Side-chain replacements in a minibinder against a Sporosarcina group-specific protein

Target sequence: MIEIAIDRNQIEEMAREAIREKLKAIDQEVYFMDSKQVLKYVNMSWNSFNTHILNDPNFHAAIRLGNKWLFDKKELDQYLADFFIAVRDVGGDIQKYTKR

Starting binder, 71 residues: SAEEEREIRILDESANMNYDLQQRLGPNATEEQRAAADATVNRYHDRLSNAADPAEIDGIVAEMKRVVEAV

This is the structural model for those sequences.
């Protein structure tokens, strides 16, 4: 009984450790942001983000995982560099920027 | 936290509706149709944000799915 319990606990701890290490490697860079994090990161309201970024056919940083949305930070940063240039080219007025 | 999870759910469901409406409209939708879809998503986002509890959110989400199906 004690020997069986010790073996189960050791196996469970090894599994938890492996999961923890994999999550730490992913979290080290914040590779993906959730919907709340992405709005805070870009400093936009939902309506502005939806209209000007999510609906842009060139925006590919979003991943749909079941009912959840995740945003690849690296891909978003690349998109934002181009987006900022495009908005500047219309005089810095995001309301005049249309990409449909 | 439960509040944070609710906020994220509201944003995700709004993004889901937007994506599903875009797919149903397709590449040949007029600017007028796309603007109407945007306004519809924004209205549901506002309704979700004002919901009192998770049951009301569930009801609004069910309505959003029915709106998508009608397109």
């Amino acid at each position: 009984m004690i020997e069986i319990a010790i073996d189960r606990n050791q196996i469970e701890e090894m599994a938890r450790e492996a999961i923890r290490e994999k999550l730490k490697a992913i979290d080290q860079e914040v590779y993906f942001m959730d919907s709340k994090q992405v709005l805070k990161y870009v400093n936009m309201s939902w309506n502005s983000f939806n209209t000007h970024i999510l609906n842009d056919p060139n925006f590919h940083a979003a991943i749909r995982l079941g009912n959840k949305w995740l945003f690849d930070k690296k891909e978003l940063d690349q998109y934002l560099a181009d987006f900022f240039i495009a908005v500047r080219d219309v005089g810095g007025d995001i309301q005049k920027y249309t990409k449909r | 936290s439960a509040e944070e999870e609710r906020e994220i759910r509201i944003l995700d469901e709004s993004a889901n509706m937007n994506y599903d409406l875009q797919q149903r409209l397709g590449p040949n939708a007029t600017e007028e149709q796309r603007a109407a879809a945007d306004a519809t998503v924004n209205r549901y986002h506002d309704r979700l944000s004002n919901a009192a509890d998770p049951a009301e959110i569930d009801g609004i989400v069910a309505e959003m799915k029915r709106v998508v199906e009608a397109v």

The target, a group-specific protein from Sporosarcina, presents Trp46 and Trp69 amid polar and basic side chains. The binder's first helix lays Leu11, Asp12, Ala15 and Tyr19 across this site, while its second reaches target Asn47, Asn55 and Arg100. All structures and outcomes here are computed, not measured. Each mutant carries replacements in the binder and is compared with the baseline, the best design so far.

What does Ile8→Gln do in the first helix?

Result: The modelled interaction gets much weaker. Glutamine keeps isoleucine's contact with target Asp34, adds one with Lys36 and hydrogen-bonds to Ser35, so the contacts do not explain the loss.

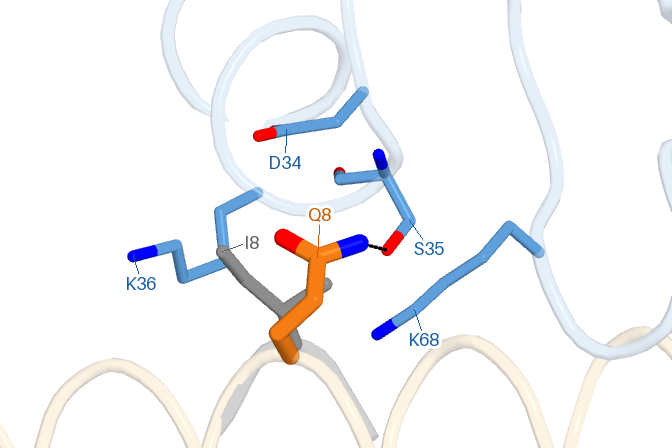
Ile8→Gln near target Asp34, Ser35 and Lys36, with the old side chain gray, the new one orange and target residues blue. These views use one predicted model apiece and draw its polar contacts as dashes; the description keeps to bonds found in a majority of the models.

How does Glu4→Phe, a turn earlier, fare?

Result: It is predicted to be strongly deleterious. Glutamate only grazes target Lys36, whereas phenylalanine rests against it. An acid may suit this basic neighborhood better than an aromatic ring.

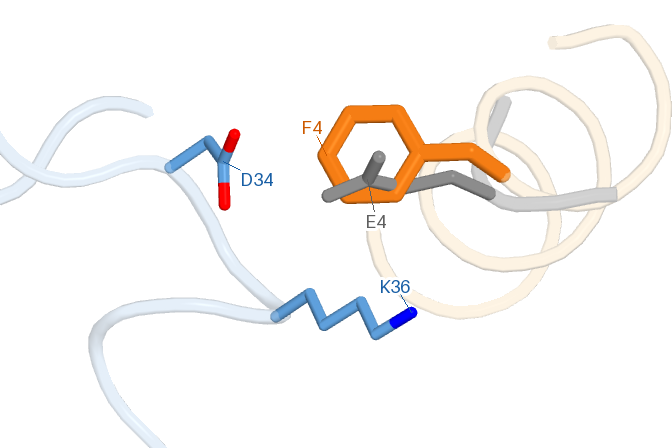
Glu4→Phe beside target Asp34 and Lys36.

What follows from Ala15→Gly, at the center of the site?

Result: The replacement is predicted to be neutral. Losing the methyl group nearly removes contact with target Trp46 and Trp69, but new hydrogen bonds from binder Asp38 to target Asn50 and Thr51 may compensate.

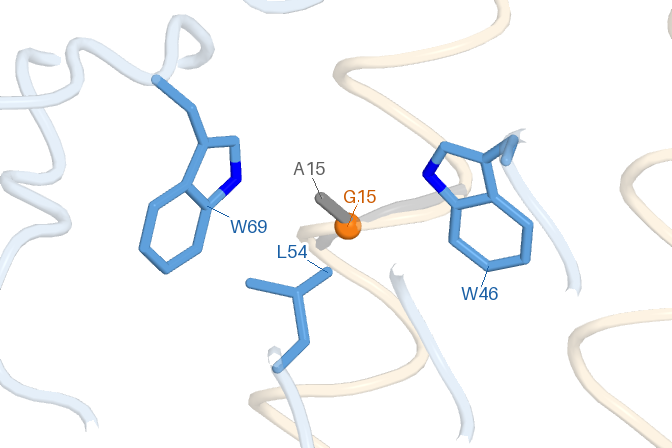
Ala15→Gly with target Trp46, Leu54 and Trp69.

What happens with Glu7→Leu and Asp38→Glu, one on each helix?

Result: Predicted binding is about unchanged. Salt bridges to target Lys36 and Arg100 and a hydrogen bond to Asn55 give way to packing against Lys36 and Asn55. Binder Glu4 takes over the bridge to that lysine, perhaps offsetting the loss.

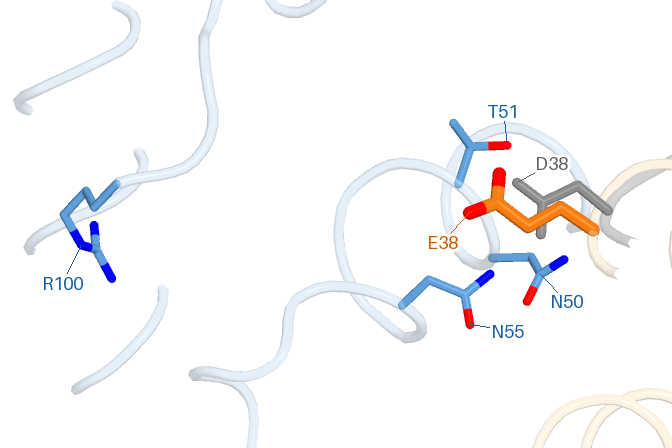
Asp38→Glu near target Asn50, Thr51, Asn55 and Arg100.

How does the second helix respond to Arg34→Thr and Asp38→Gln?

Result: The pair is predicted to impair binding. Position 34 loses contact with target Arg100, and position 38 trades its bonds to target Asn55 and Arg100 for contact with Thr51. Either loss could be responsible.

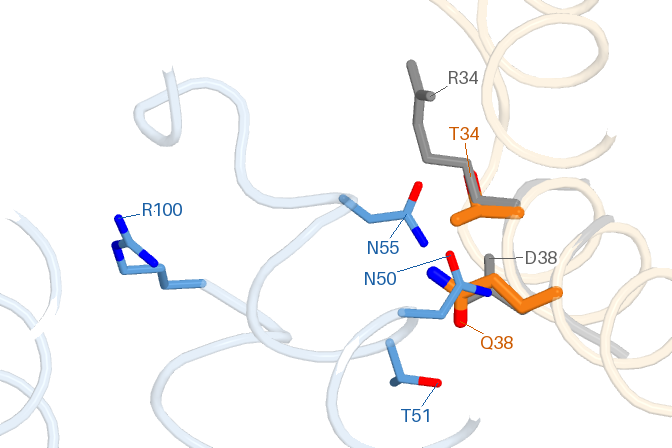
Asp38→Gln and Arg34→Thr near target Thr51, Asn55 and Arg100.

What about Leu11→Glu with Asp38→Leu?

Result: The modelled interaction becomes far weaker, and the binder cannot be placed reliably. Leu11 normally nestles against target Ser35, Lys36, Leu39 and Trp46, where burying a charge is probably costly, but the polar bonds of binder Asp38 are also removed.

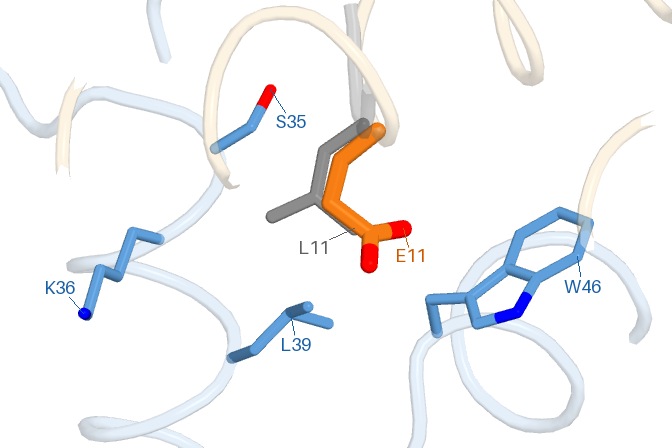
Leu11→Glu with target Ser35, Lys36, Leu39 and Trp46.

What is the combined effect of Glu7→Ile, Ile8→Gly, Arg34→Lys and Asn42→Gln?

Result: The set is predicted to be neutral. The salt bridge to target Lys36 becomes simple packing, and positions 8 and 34 lose their contacts. New hydrogen bonds, including one from binder Gln42 to target Thr51, may balance this.

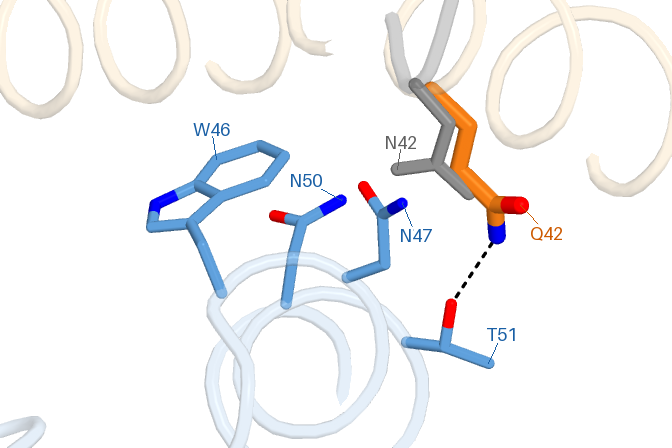
Asn42→Gln among target Trp46, Asn47, Asn50 and Thr51.

How do Glu7→Phe, Asp12→Asn, Ala15→His and Arg34→Asn fare together?

Result: They are predicted to impair binding severely, leaving no trustworthy arrangement of the complex. The acids facing target Lys36 and Lys68 disappear, and a polar ring replaces the methyl beside the target's tryptophans. No single replacement can be blamed.

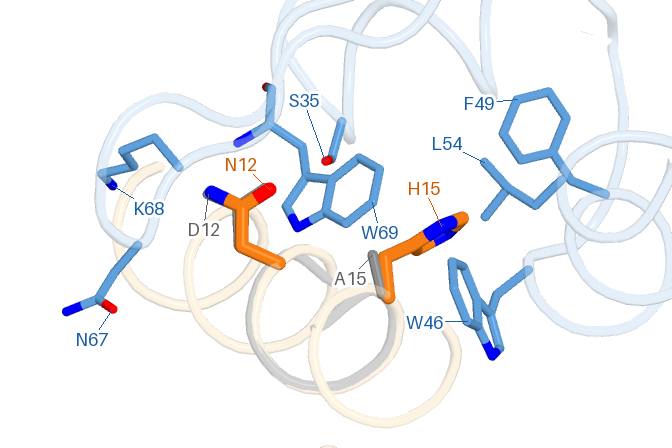
Asp12→Asn and Ala15→His, laid onto the earlier design's pose, near target Ser35, Trp46, Lys68 and Trp69.

What does Asn18→Arg do in the first helix?

Result: The modelled interaction gets weaker. Arginine keeps the hydrogen bond to target Asn55 and reaches the backbone of Leu54, but loses the bond to Asn50. An amide may be better at bridging the two asparagines.

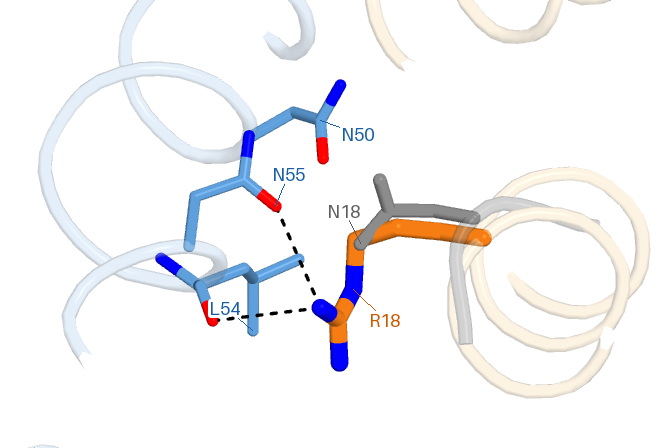
Asn18→Arg with target Asn50, Leu54 and Asn55.

What comes of Glu4→Asp with Ile8→Ser?

Result: This mutant is predicted to be deleterious. Asp4 gains a salt bridge to target Lys36, while Ser8 gives up packing against target Asp34 and only brushes Lys68. The lost packing may outweigh the new bridge.

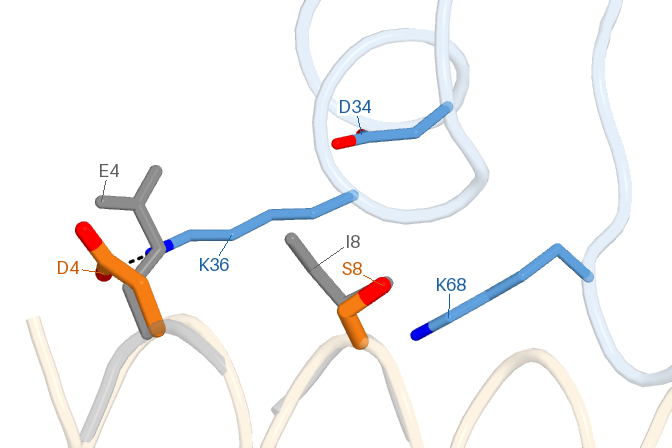
Ile8→Ser and Glu4→Asp near target Asp34, Lys36 and Lys68.

How does Glu3→Gln, near the binder's amino terminus, fare?

Result: It is predicted to improve binding, and this mutant becomes the baseline. Neither side chain touches the target consistently, so direct contacts do not account for the gain.

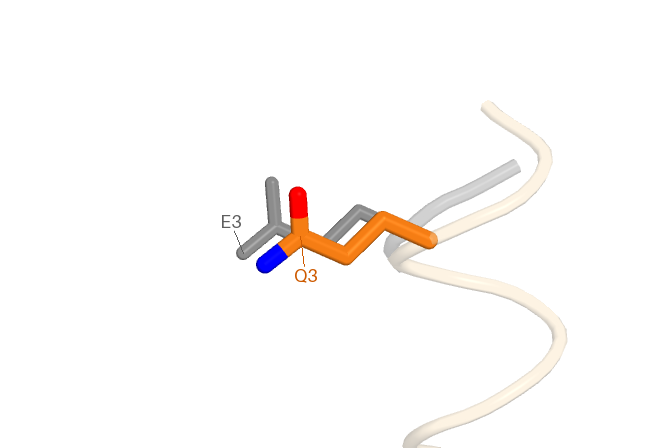
Glu3→Gln, with no target residue close enough to be drawn.

What is the effect of Ala15→Ile?

Result: Modelled binding stays about level, and the replacement is not kept. Isoleucine retains contact with both target tryptophans and reaches Phe71. Losses elsewhere, including binder Leu11 against target Trp46, may cancel that gain.

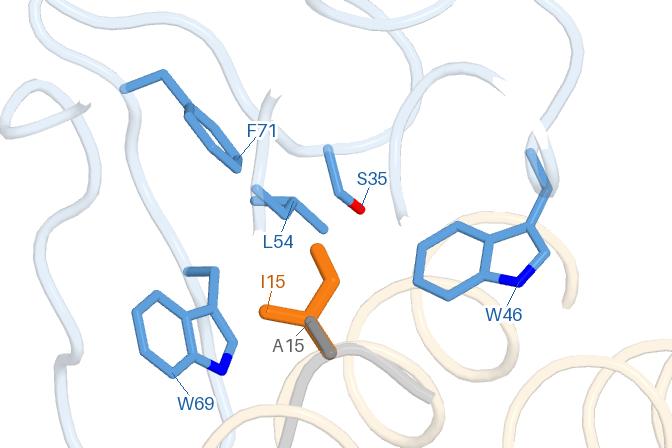
Ala15→Ile among target Trp46, Leu54, Trp69 and Phe71.

What happens with Asp12→His?

Result: It is predicted to be highly deleterious, and no dependable binding mode emerges. Aspartate hydrogen-bonds to target Ser35 and the backbone of Trp69 while lying against Lys68. A bulkier ring without the negative charge probably cannot reproduce this arrangement.

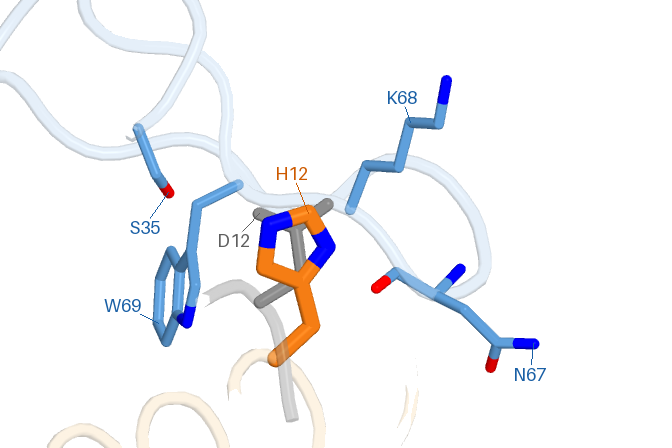
Asp12→His with target Ser35, Asn67, Lys68 and Trp69.

What about Asp12→Pro with His45→Tyr?

Result: The modelled interaction gets much weaker, and the binder's placement is uncertain. Proline lacks aspartate's hydrogen-bonding side chain and tends to distort helices. It is a plausible cause, although altering the second helix's contact with target Trp46 at position 45 may contribute.

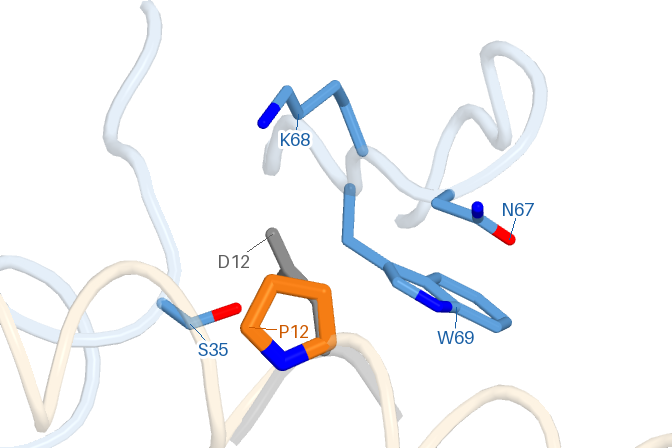
Asp12→Pro near target Ser35, Asn67, Lys68 and Trp69.

How do Ala15→Phe and Asn18→Gln perform together?

Result: They are predicted to impair binding. Phenylalanine reaches beyond the tryptophans to target Ser35, Phe49, Leu54 and Phe71, while glutamine keeps the hydrogen bond to target Asn55 but not Asn50. The ring may crowd the site, though its effect is not isolated.

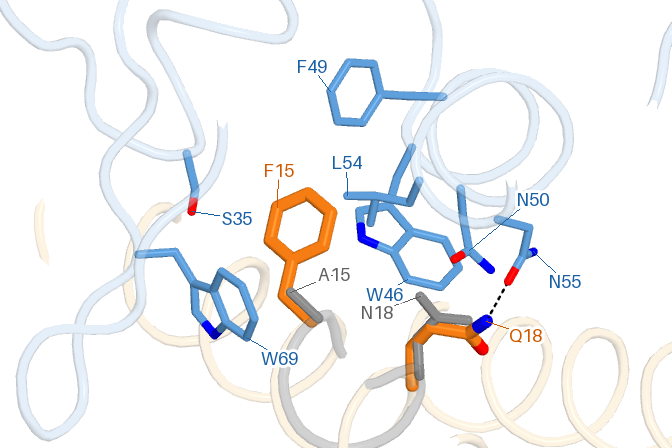
Ala15→Phe and Asn18→Gln with target Trp46, Phe49, Asn50, Asn55 and Trp69.

What follows from Asp12→Asn with Gln22→Arg?

Result: The pair is predicted to be deleterious. Asn12 still bonds to target Ser35, but its backbone partner shifts from Trp69 to Asn67. Arg22 settles against target Asn55, which glutamine only skimmed. Both replacements make the binder more positive, which may suit this basic surface poorly.

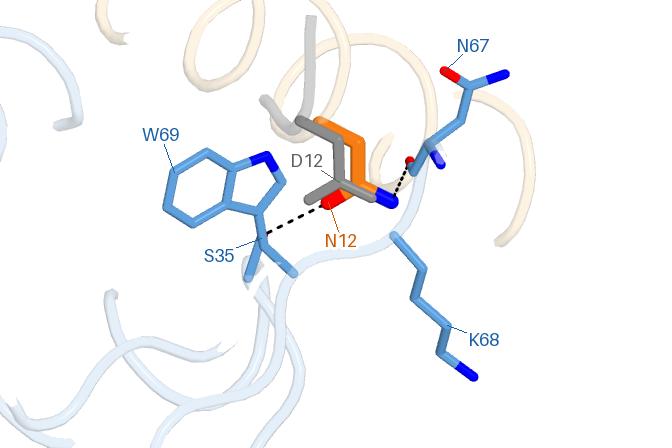
Asp12→Asn beside target Ser35, Asn67, Lys68 and Trp69.

What do Asn16→Thr, Asn18→Gln, Ala36→Ser and Asp38→Ala do together?

Result: The modelled interaction gets stronger, and all four enter the baseline. Thr16 keeps the hydrogen bond to target Trp69 but releases Arg64, and Gln18 bonds to both target Asn50 and Asn55. Ser36 makes no lasting contact. Ala38 rests against target Asn55 without aspartate's hydrogen bond, and that asparagine gains bonds to binder Gln22 and the backbone of binder Arg34. This rearranged network may explain the gain, which belongs to the set as a whole.

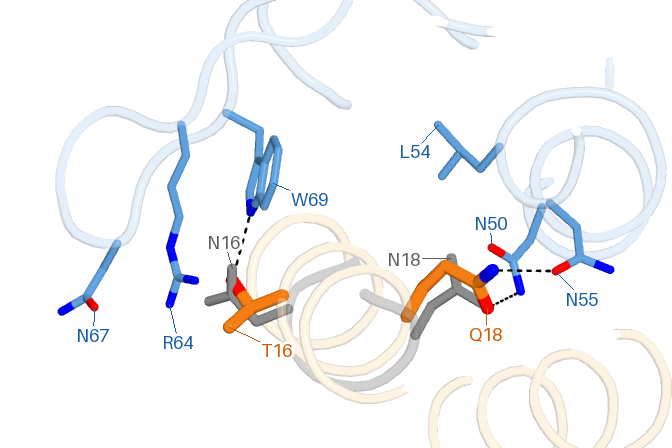
Asn18→Gln and Asn16→Thr with target Asn50, Asn55, Arg64 and Trp69.

What is the outcome of Glu7→Leu, Leu11→Glu, Glu31→Lys and Arg34→Gln?

Result: The modelled interaction gets weaker. Positions 7 and 11 both let go of target Lys36, and Glu11 brings a charge against target Leu39 and Trp46. Position 31 leaves target Lys99 and puts a positive charge near Arg100, while position 34 loses its backbone bond to target Asn55. Any of these could contribute.

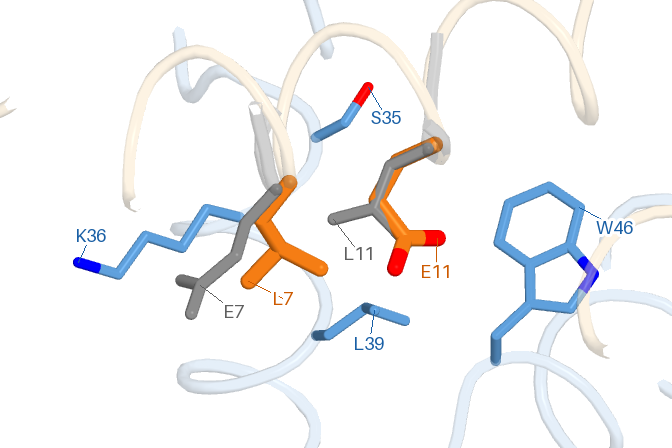
Leu11→Glu and Glu7→Leu near target Ser35, Lys36, Leu39 and Trp46.

How do Ile8→Ser and Ala15→Ile fare on this baseline?

Result: The pair is predicted to be beneficial and is kept. Serine preserves contact with target Lys36. Ile15 touches target Leu54 and Phe71 as well as both tryptophans, and binder Tyr19 gains contact with target Leu54 and Ala62. Fuller hydrophobic packing is a plausible reason. Neither replacement gave a gain in its earlier mutant, so their pairing or the altered baseline probably matters.

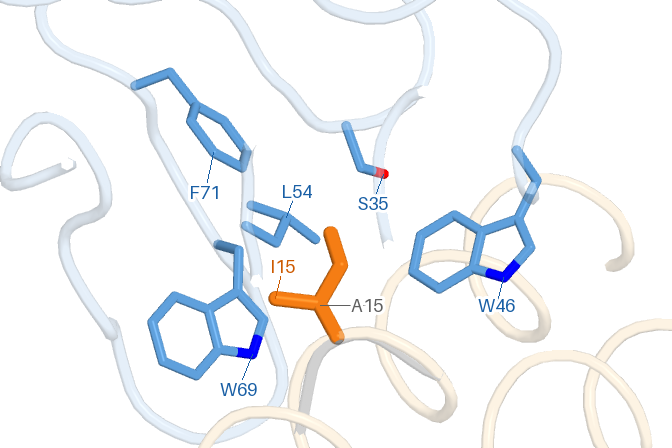
Ala15→Ile with target Ser35, Trp46, Leu54, Trp69 and Phe71.

The best design overall carries Glu3→Gln, Ile8→Ser, Ala15→Ile, Asn16→Thr, Asn18→Gln, Ala36→Ser and Asp38→Ala. Its interface is modelled with confidence, and its predicted binding is far better than that of the starting binder.

Final sequence: SAQEERESRILDESITMQYDLQQRLGPNATEEQRASAAATVNRYHDRLSNAADPAEIDGIVAEMKRVVEAV

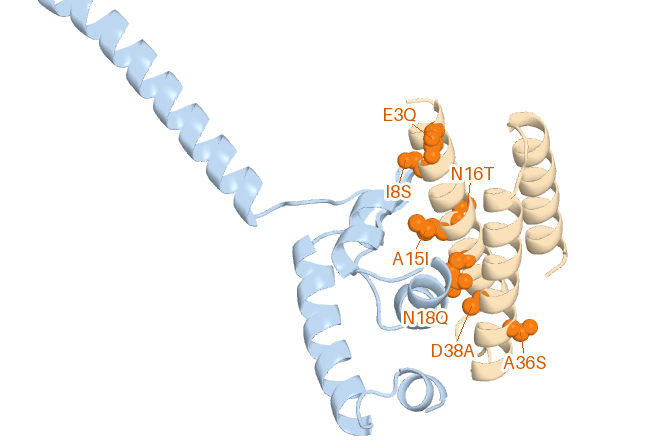
The whole final complex, with the target pale blue, the binder pale orange and side chains that differ from the start as orange spheres.

The predictions favor a first helix that covers the target's tryptophans with hydrophobic side chains: leucine at 11, tyrosine at 19 and, in the final setting, isoleucine at 15. Beside them they favor aspartate at 12, which bonds to target Ser35 and the Trp69 backbone and forms a salt bridge with Lys68. An amide at 18 links target Asn50 and Asn55. On the second helix, Asn42 bonds to target Trp46, Asn50 and Thr51, and alanine suffices at 38 alongside its companion replacements. Acids at 7 and 20 meet target Lys36 and Arg64, although some mutants lose the first without a net penalty.

The predictions argue against glutamine at 8, phenylalanine at 4 and arginine at 18. Every mutant that replaces Asp12, puts glutamate at 11 or places an aromatic ring at 15 also does worse, although most carry other replacements too. Extra contacts alone are a poor guide: added packing seems to be favored when the neighboring packing and hydrogen bonds survive.